Mutating a Minibinder Against Probable DNA Polymerase III Subunit Chi

A tryptophan, set in a helix, was the most distinctive residue of the site studied on probable DNA polymerase III subunit chi. It shared the surface with two tyrosines and a run of loop residues, among them a phenylalanine, prolines and an aspartate. The structures and outcomes described here are a structural model's predictions, plausible but never checked by measurement.

Target sequence: MKFLIEDNIKFMQQFSIYHTSNELFLKAILRLIEKCYYSNFKSVILTTDVHQQEMLNKNLWTYSRKQFIPHGSKFDPQPAKQPIYITDELQNPNNASVLVIISPTDIAKILQVKEYIKVFKRIIIITDLLENLKELIIKINKFTGQENKIDCFTQNPIGTWNKIA

Starting binder sequence: MKEIIQDFADLSDEEIKELIKEAFEEMGELKSHIYEVERGKYKITIFIRLVDDNGEEYYAVHLTKEKLN

Computed backbone of the complex, before any changes:
Amino acid sequence: MKFLIEDNIKFMQQFSIYHTSNELFLKAILRLIEKCYYSNFKSVILTTDVHQQEMLNKNLWTYSRKQFIPHGSKFDPQPAKQPIYITDELQNPNNASVLVIISPTDIAKILQVKEYIKVFKRIIIITDLLENLKELIIKINKFTGQENKIDCFTQNPIGTWNKIA
Amino acid sequence: MKEIIQDFADLSDEEIKELIKEAFEEMGELKSHIYEVERGKYKITIFIRLVDDNGEEYYAVHLTKEKLN
């Protein structure tokens, strides 16, 4: 049995927070998933429940009239080949490097599961909640036990994203 | 989107039709399938999904091509 002198986890992870209104939320989620698909990285989309999964599945097909966004869930074969995997469980069946956490998922509870979080290079949180973004940044650093690189964006009413941190 | 268009431009219509036929044969009676094949220096992936759009069922097909090294 060997121990490396660097037992502490060196997180080289990037966190991004996308805050938008309830009215724009679904469209923002779909655009984010589309961006993930075209990024060359596999992604897991972590939803609150099966209802949110079903909503995303339906809307991903109808979002782009020119093409659908390939994705799978527990109801689809070949999870390891899926470029986008949608789930409400803490799993990584497609060996993704990107995690998207969709509010109202309990973000603090998920961030505490370090063995799950540490497998992802980038963690994206998208939310329509009125939670203070500063408080969310503090929670991310607290629960991961490190200072993280965190980019924060907010969407104005006309749909433009502005970086605020 | 730009890469998808460019990938298809390098394949003939006959080649595309044959690959789609192979993907459906491998899928059989399943409702979705991912077919992967190498052609020269490219990996071609075909995604197939049975879609229900307001009671109308059809198969959606999406092809990608990526360079191997």

The 69-residue binder met the target with strands 2, 3 and 4. Each candidate was made from the best design so far, called the parent, and compared with it.

1. The binder's L30, in a loop, had no stable contact with the target. The verdict on L30→N was essentially unchanged predicted binding, and the parent was retained. Asparagine only grazed the target's P77, suggesting a position at the margin of the interface.

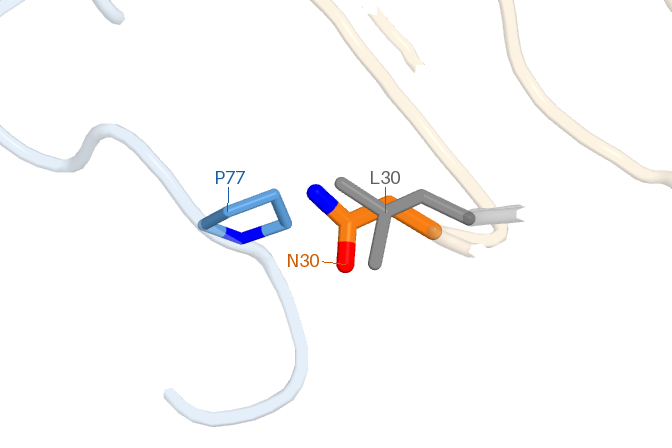
L30→N near the target's P77, with the old side chain gray, the new one orange and target residues blue. Here and below, any dashes link polar atoms that lie close in one sampled model; the discussion ignores those that don't recur across predictions.

2. Two mutations came together: I4→V in strand 1, where isoleucine had no stable contact, and E36→A in strand 2, where glutamate lay against the target's K81 and formed a salt bridge with it. The variant showed a predicted loss of affinity and was discarded. The model could not place it reliably, so its contacts were uncertain. Alanine cannot pair with lysine's charge, a plausible cause, but neither mutation was tested alone.

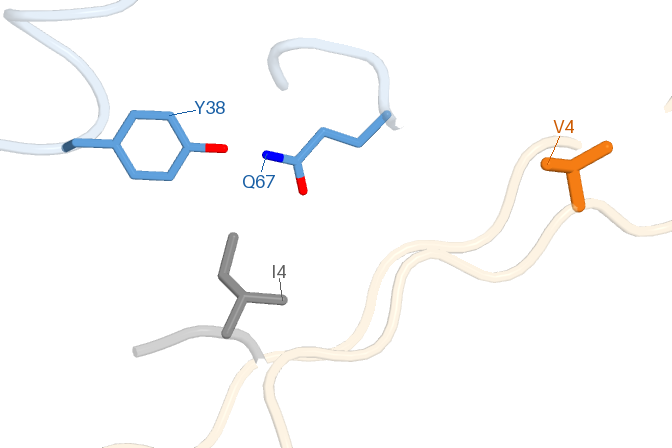
I4→V, overlaid on the parent's pose, with the target's Y38 and Q67.

3. M1→A shortened the binder's first residue, which made no lasting contact. It left predicted binding about where it was and was not adopted. Alanine stayed equally uninvolved.

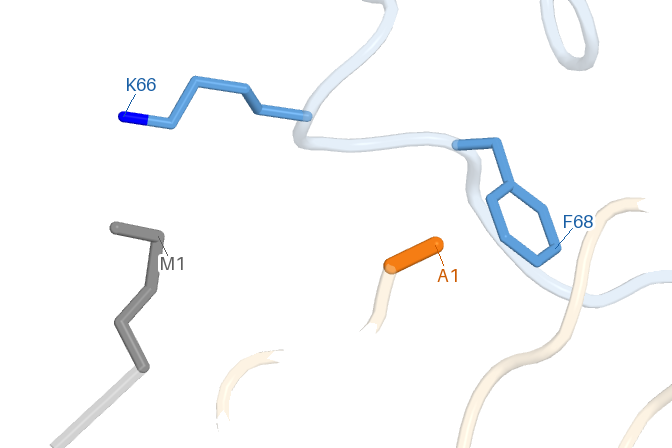
M1→A, with the old binder overlaid on the new pose, and the target's K66 and F68.

4. I4→Y was paired with H33→W in strand 2. The isoleucine was not engaged, while the histidine hydrogen-bonded to the target's Q78. Relative to the parent, the pair made the predicted interaction stronger, and both were carried forward. Y4 rested on the target's K66 and Q67, and W33 on its P77 and Q78. Broad aromatic rings pack well against proline and the carbon portions of long polar side chains, which may have outweighed the lost hydrogen bond. The gain could not be assigned to either ring.

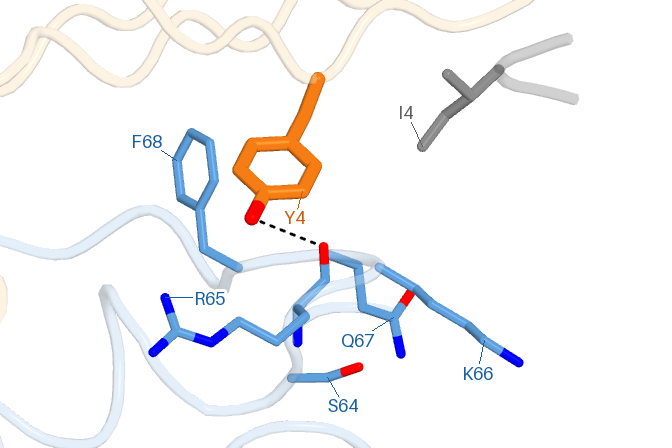
I4→Y, with the old binder overlaid on the new pose, beside the target's K66, Q67 and F68.

5. H62→Q altered a strand 4 residue that hydrogen-bonded to the target's Y37 and lay against its F68 and P70. Tighter binding was computed, and this candidate became the parent. Glutamine gave up the Y37 and P70 contacts, but stayed against F68 and hydrogen-bonded to its backbone. A flexible amide could probably reach that backbone more easily than a rigid ring.

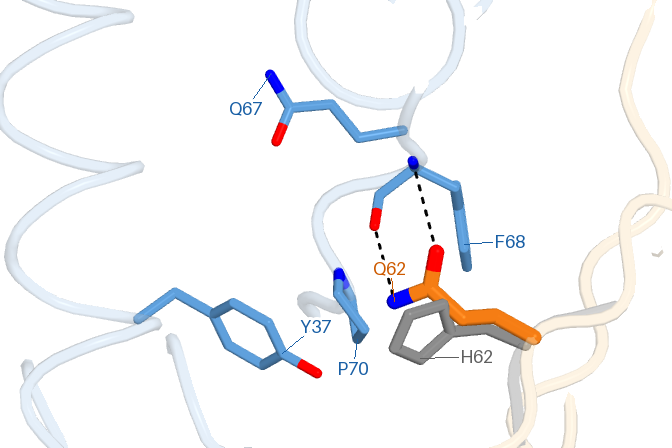
H62→Q among the target's Y37, Q67, F68 and P70.

6. E3→G removed a strand 1 side chain with no regular partner on the target. Judged against the parent, it conferred no appreciable change in predicted binding and was set aside. Glycine made no stable contact either, so the charge appeared dispensable.

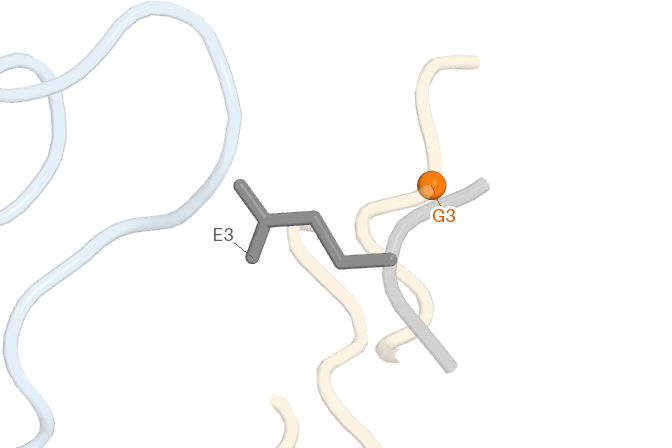
E3→G, with the old binder overlaid on the new pose and no target residue near enough to draw.

7. The binder's T64, in strand 4, just brushed the target's Y37. The verdict on T64→V was improved predicted binding, and the mutation was kept. Valine touched Y37 no more than threonine had, but the binder's Q62 now hydrogen-bonded to Y37 and packed against Y37 and P70, while its S32 lost a hydrogen bond to the target's D76. Replacing a hydroxyl with a methyl may have helped indirectly, by settling the strand that carried Q62.

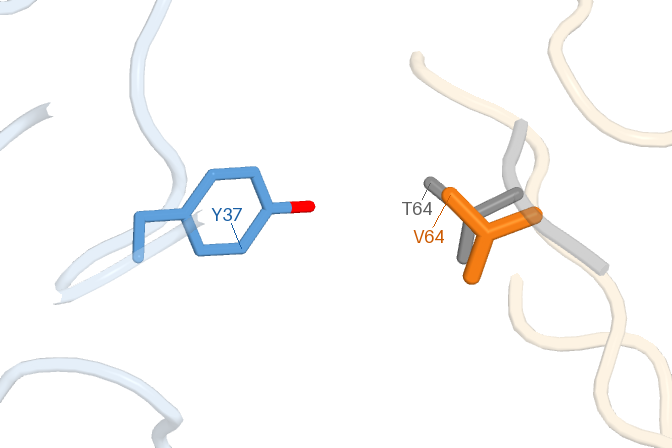
T64→V beside the target's Y37.

8. V61→I added a carbon to a strand 4 residue that grazed the target's F68. The variant was at predicted parity with the parent, which stayed in place. Isoleucine made the same glancing contact and, like valine, branches at the beta carbon, a shape suited to strands.

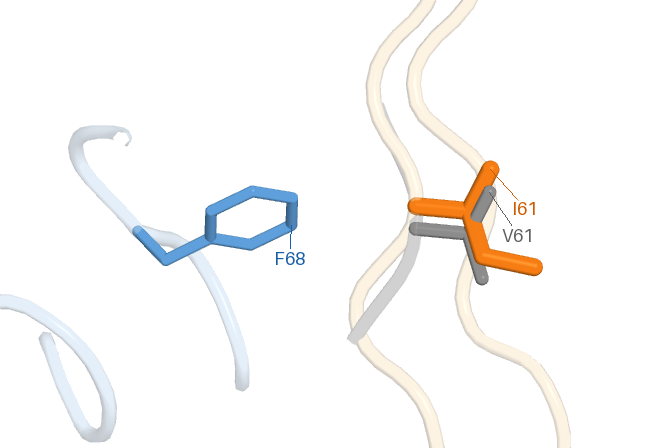
The binder's V61→I near the target's F68.

9. V61→M put a longer, unbranched chain at the same lightly contacting position. It greatly impaired predicted binding and was rejected. Methionine still only skimmed the target's F68, and the binder's S32 regained its bond to D76, so the contacts did not explain the loss. Since isoleucine was tolerated, the binder's strand may have needed beta branching here.

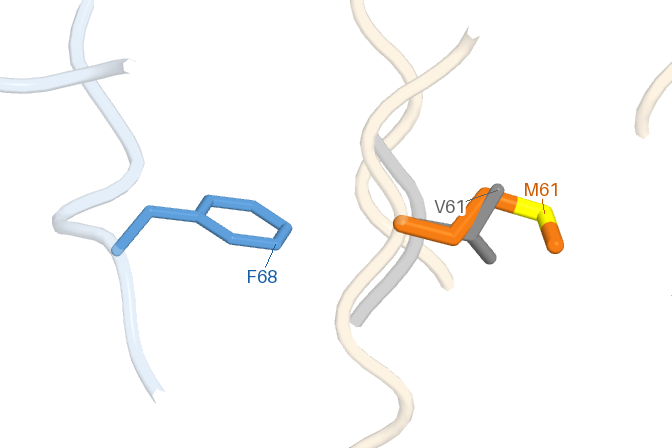
The binder's V61→M near the target's F68.

10. D13→E lengthened an acidic residue in helix 1 that had no stable target contact. The predicted interaction was neither stronger nor weaker, and the parent stood. Glutamate kept the charge and likewise found no partner.

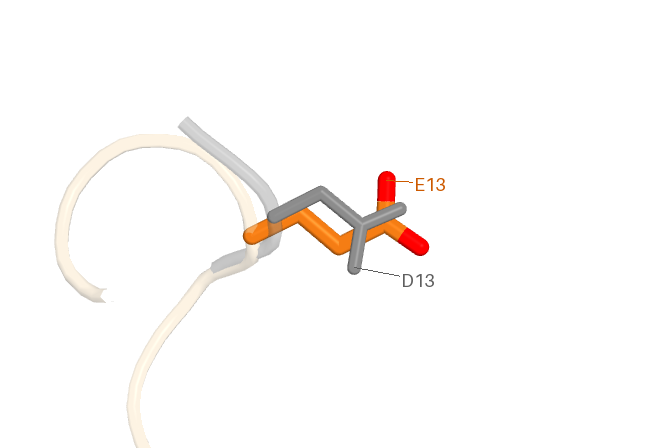
D13→E, with no target residue within drawing range.

11. F8→R, at a loop residue that brushed the target's Y38, was combined with E66→K, at an unengaged residue of the binder's strand 4. Much weaker binding was computed, and both were dropped. Neither new side chain held a contact. The binder's W33 also came away from the target's P77 and Q78, and its V51 from the target's W61. The added positive charge may have shifted the binder, though this candidate could not separate the two mutations.

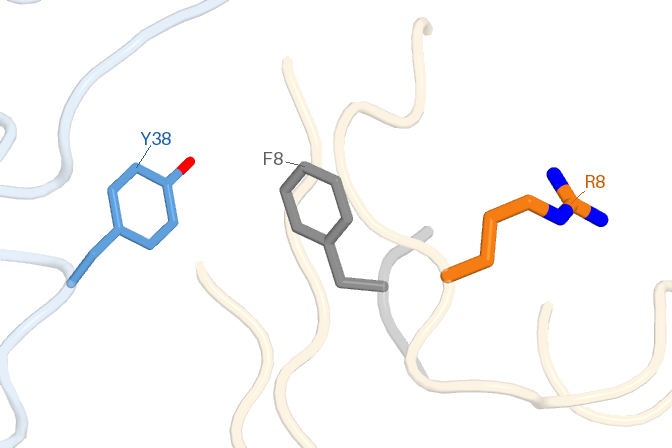
F8→R near the target's Y38.

12. Q62→Y replaced the glutamine that packed against the target's Y37, F68 and P70 and hydrogen-bonded to Y37 and the F68 backbone. Judged against the parent, it sharply diminished predicted binding and was not kept. Tyrosine touched all three residues but made neither hydrogen bond, and the return of the bond from the binder's S32 to D76 did not compensate. With histidine also inferior, this position seemed to favor a slender amide over a ring.

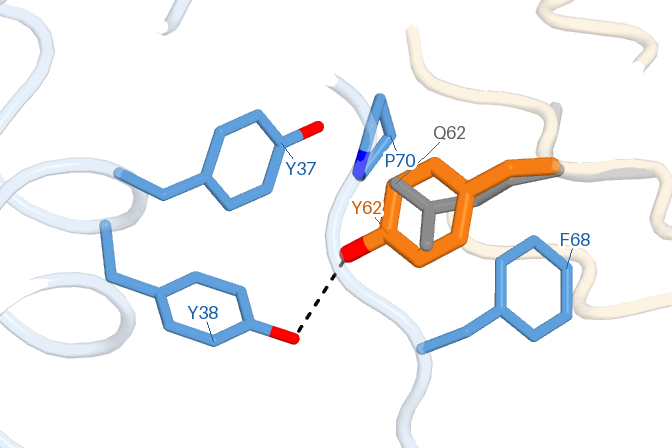
Q62→Y among the target's Y37, Y38, F68 and P70.

13. F8→R was next paired with L30→N; the old residues grazed the target's Y38 and P77, respectively. The verdict was little change in predicted binding, and the parent remained. R8 hydrogen-bonded to the target's Y37 and lay against Y38, N30 still skimmed P77, and S32 recovered its bond to D76. These additions brought no evident benefit. Arginine's tolerance here cast suspicion on E66→K in candidate 11, alone or in combination.

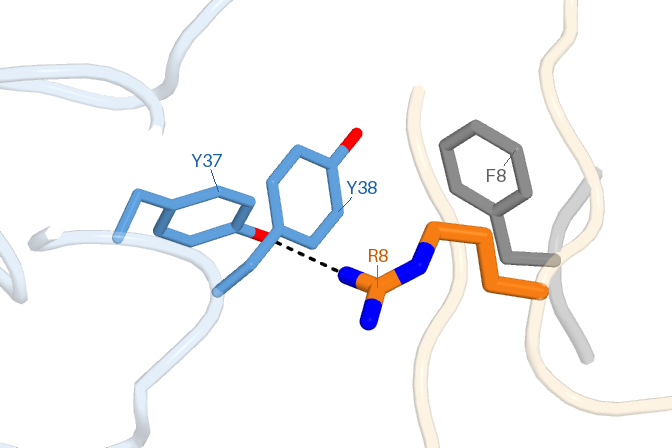
F8→R with the target's Y37 and Y38.

14. I34→E changed a strand 2 residue whose backbone hydrogen-bonded to the target's Q78 and which packed against its K81 and Q82. The variant suffered a large predicted loss of affinity and was discarded. No reliable pose emerged, leaving the explanation tentative. Despite the nearby lysine, a carboxylate was probably a poor substitute for a nonpolar chain that covered these residues.

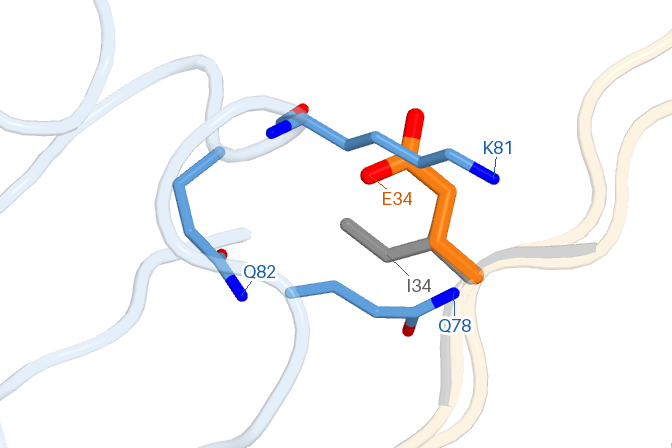
I34→E, overlaid on the parent's pose, with the target's Q78, K81 and Q82.

15. V51→I enlarged a strand 3 residue resting on the target's W61. It hardly moved predicted binding and was not carried forward. Isoleucine rested on the same ring, which apparently accepted either branched hydrocarbon.

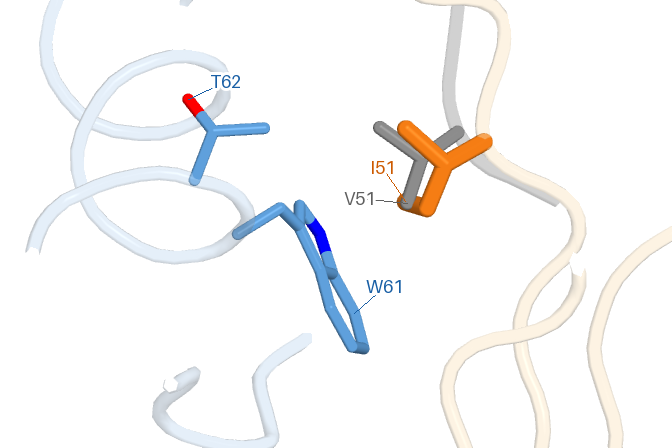
V51→I beside the target's W61 and T62.

16. V37→A trimmed a residue in the binder's strand 2 that had no lasting target contact. Relative to the parent, it made the predicted interaction weaker and was rejected. Alanine had no contact either, yet the binder's Q62 lost its hold on the target's Y37 and P70. Contacts gained by the binder's Y4 with Q67 and S32 with D76 did not offset this. Valine may have braced the sheet that presented Q62.

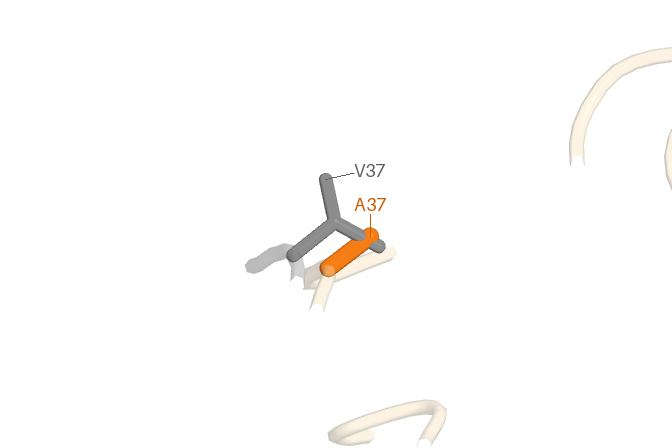
The binder's V37→A, with no target residue close enough to show.

17. W33→Y was combined with R49→K in strand 3. The tryptophan had covered the target's P77 and Q78, while the arginine lay on its W61 and formed a salt bridge with D76. Weaker binding was computed, and the parent was retained. Y33 kept only Q78, and K49 merely brushed the target's N57 and D76. The binder's Q62 also lost packing against Y37 and P70, although Y4 gained contact with Q67 and S32 with D76. Arginine's flat, charged end can meet a ring and a carboxylate at once, which lysine does less well, but the smaller ring at position 33 may also have contributed.

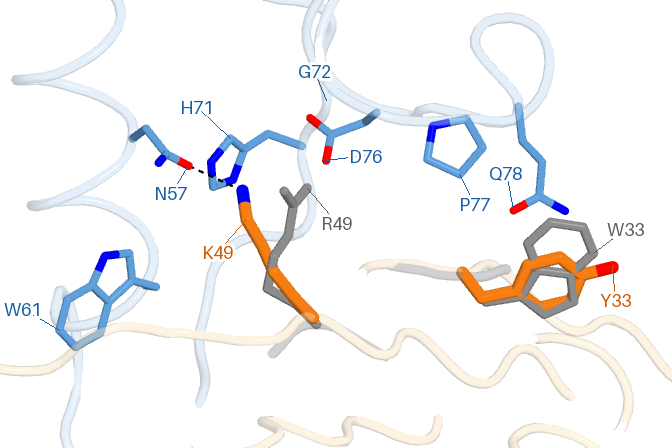
R49→K and W33→Y with the target's N57, W61, D76, P77 and Q78.

18. D10→G, in a loop, was paired with I16→V, in helix 1; neither original residue had a stable target contact. Judged against the parent, the pair greatly diminished predicted binding and was dropped. The new residues were also unengaged, but the binder's W33 left the target's P77 and Q78, and Q62 lost its hydrogen bond to Y37. A looser loop or a less well packed helix could have disturbed the binding face.

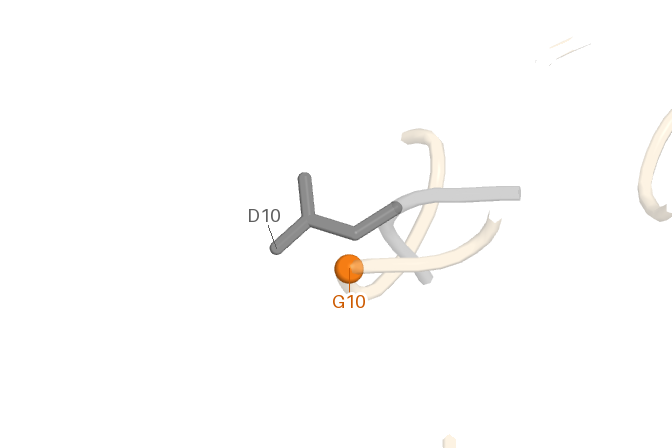
D10→G, with no target residue near enough to draw.

The best design was candidate 7, carrying I4→Y, H33→W, H62→Q and T64→V. Its predicted binding was far better than that of the starting design, and its interface was modelled with confidence.

Final binder sequence: MKEYIQDFADLSDEEIKELIKEAFEEMGELKSWIYEVERGKYKITIFIRLVDDNGEEYYAVQLVKEKLN

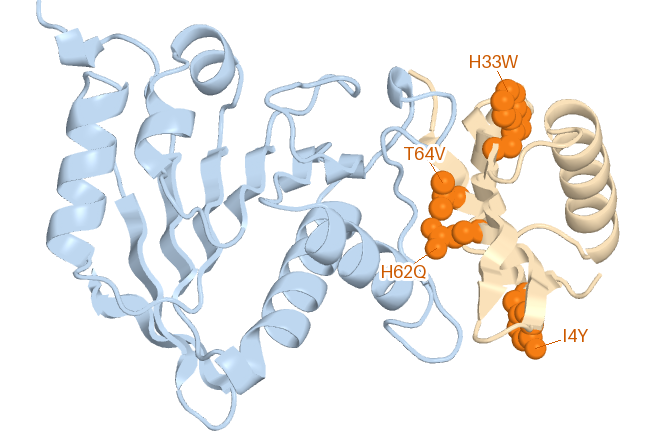
The final complex, with the target pale blue, the binder pale orange and side chains that differ from the start as orange spheres.

For this target, the predictions favored glutamine at binder position 62, hydrogen-bonding to the target's Y37 and F68 backbone, with valine nearby at 64. Along strand 2 they favored nonpolar I34 against the target's K81 and Q82, and probably tryptophan at 33 over P77 and Q78 and glutamate at 36 opposite K81. The target's W61 was met by valine or isoleucine at 51 and by R49, which also paired with D76. The binder's F47 covered the target's P70 and P83, A60 lay against F68, and Q6 hydrogen-bonded to the K66 and F68 backbone, though none of these three was mutated. Y4 was retained without being a steady contact in the final model.

The predictions disfavored a ring at binder position 62, glutamate at 34, methionine at 61 and alanine at 37. They also argued for care with residues away from the target, which may hold the binding face in shape.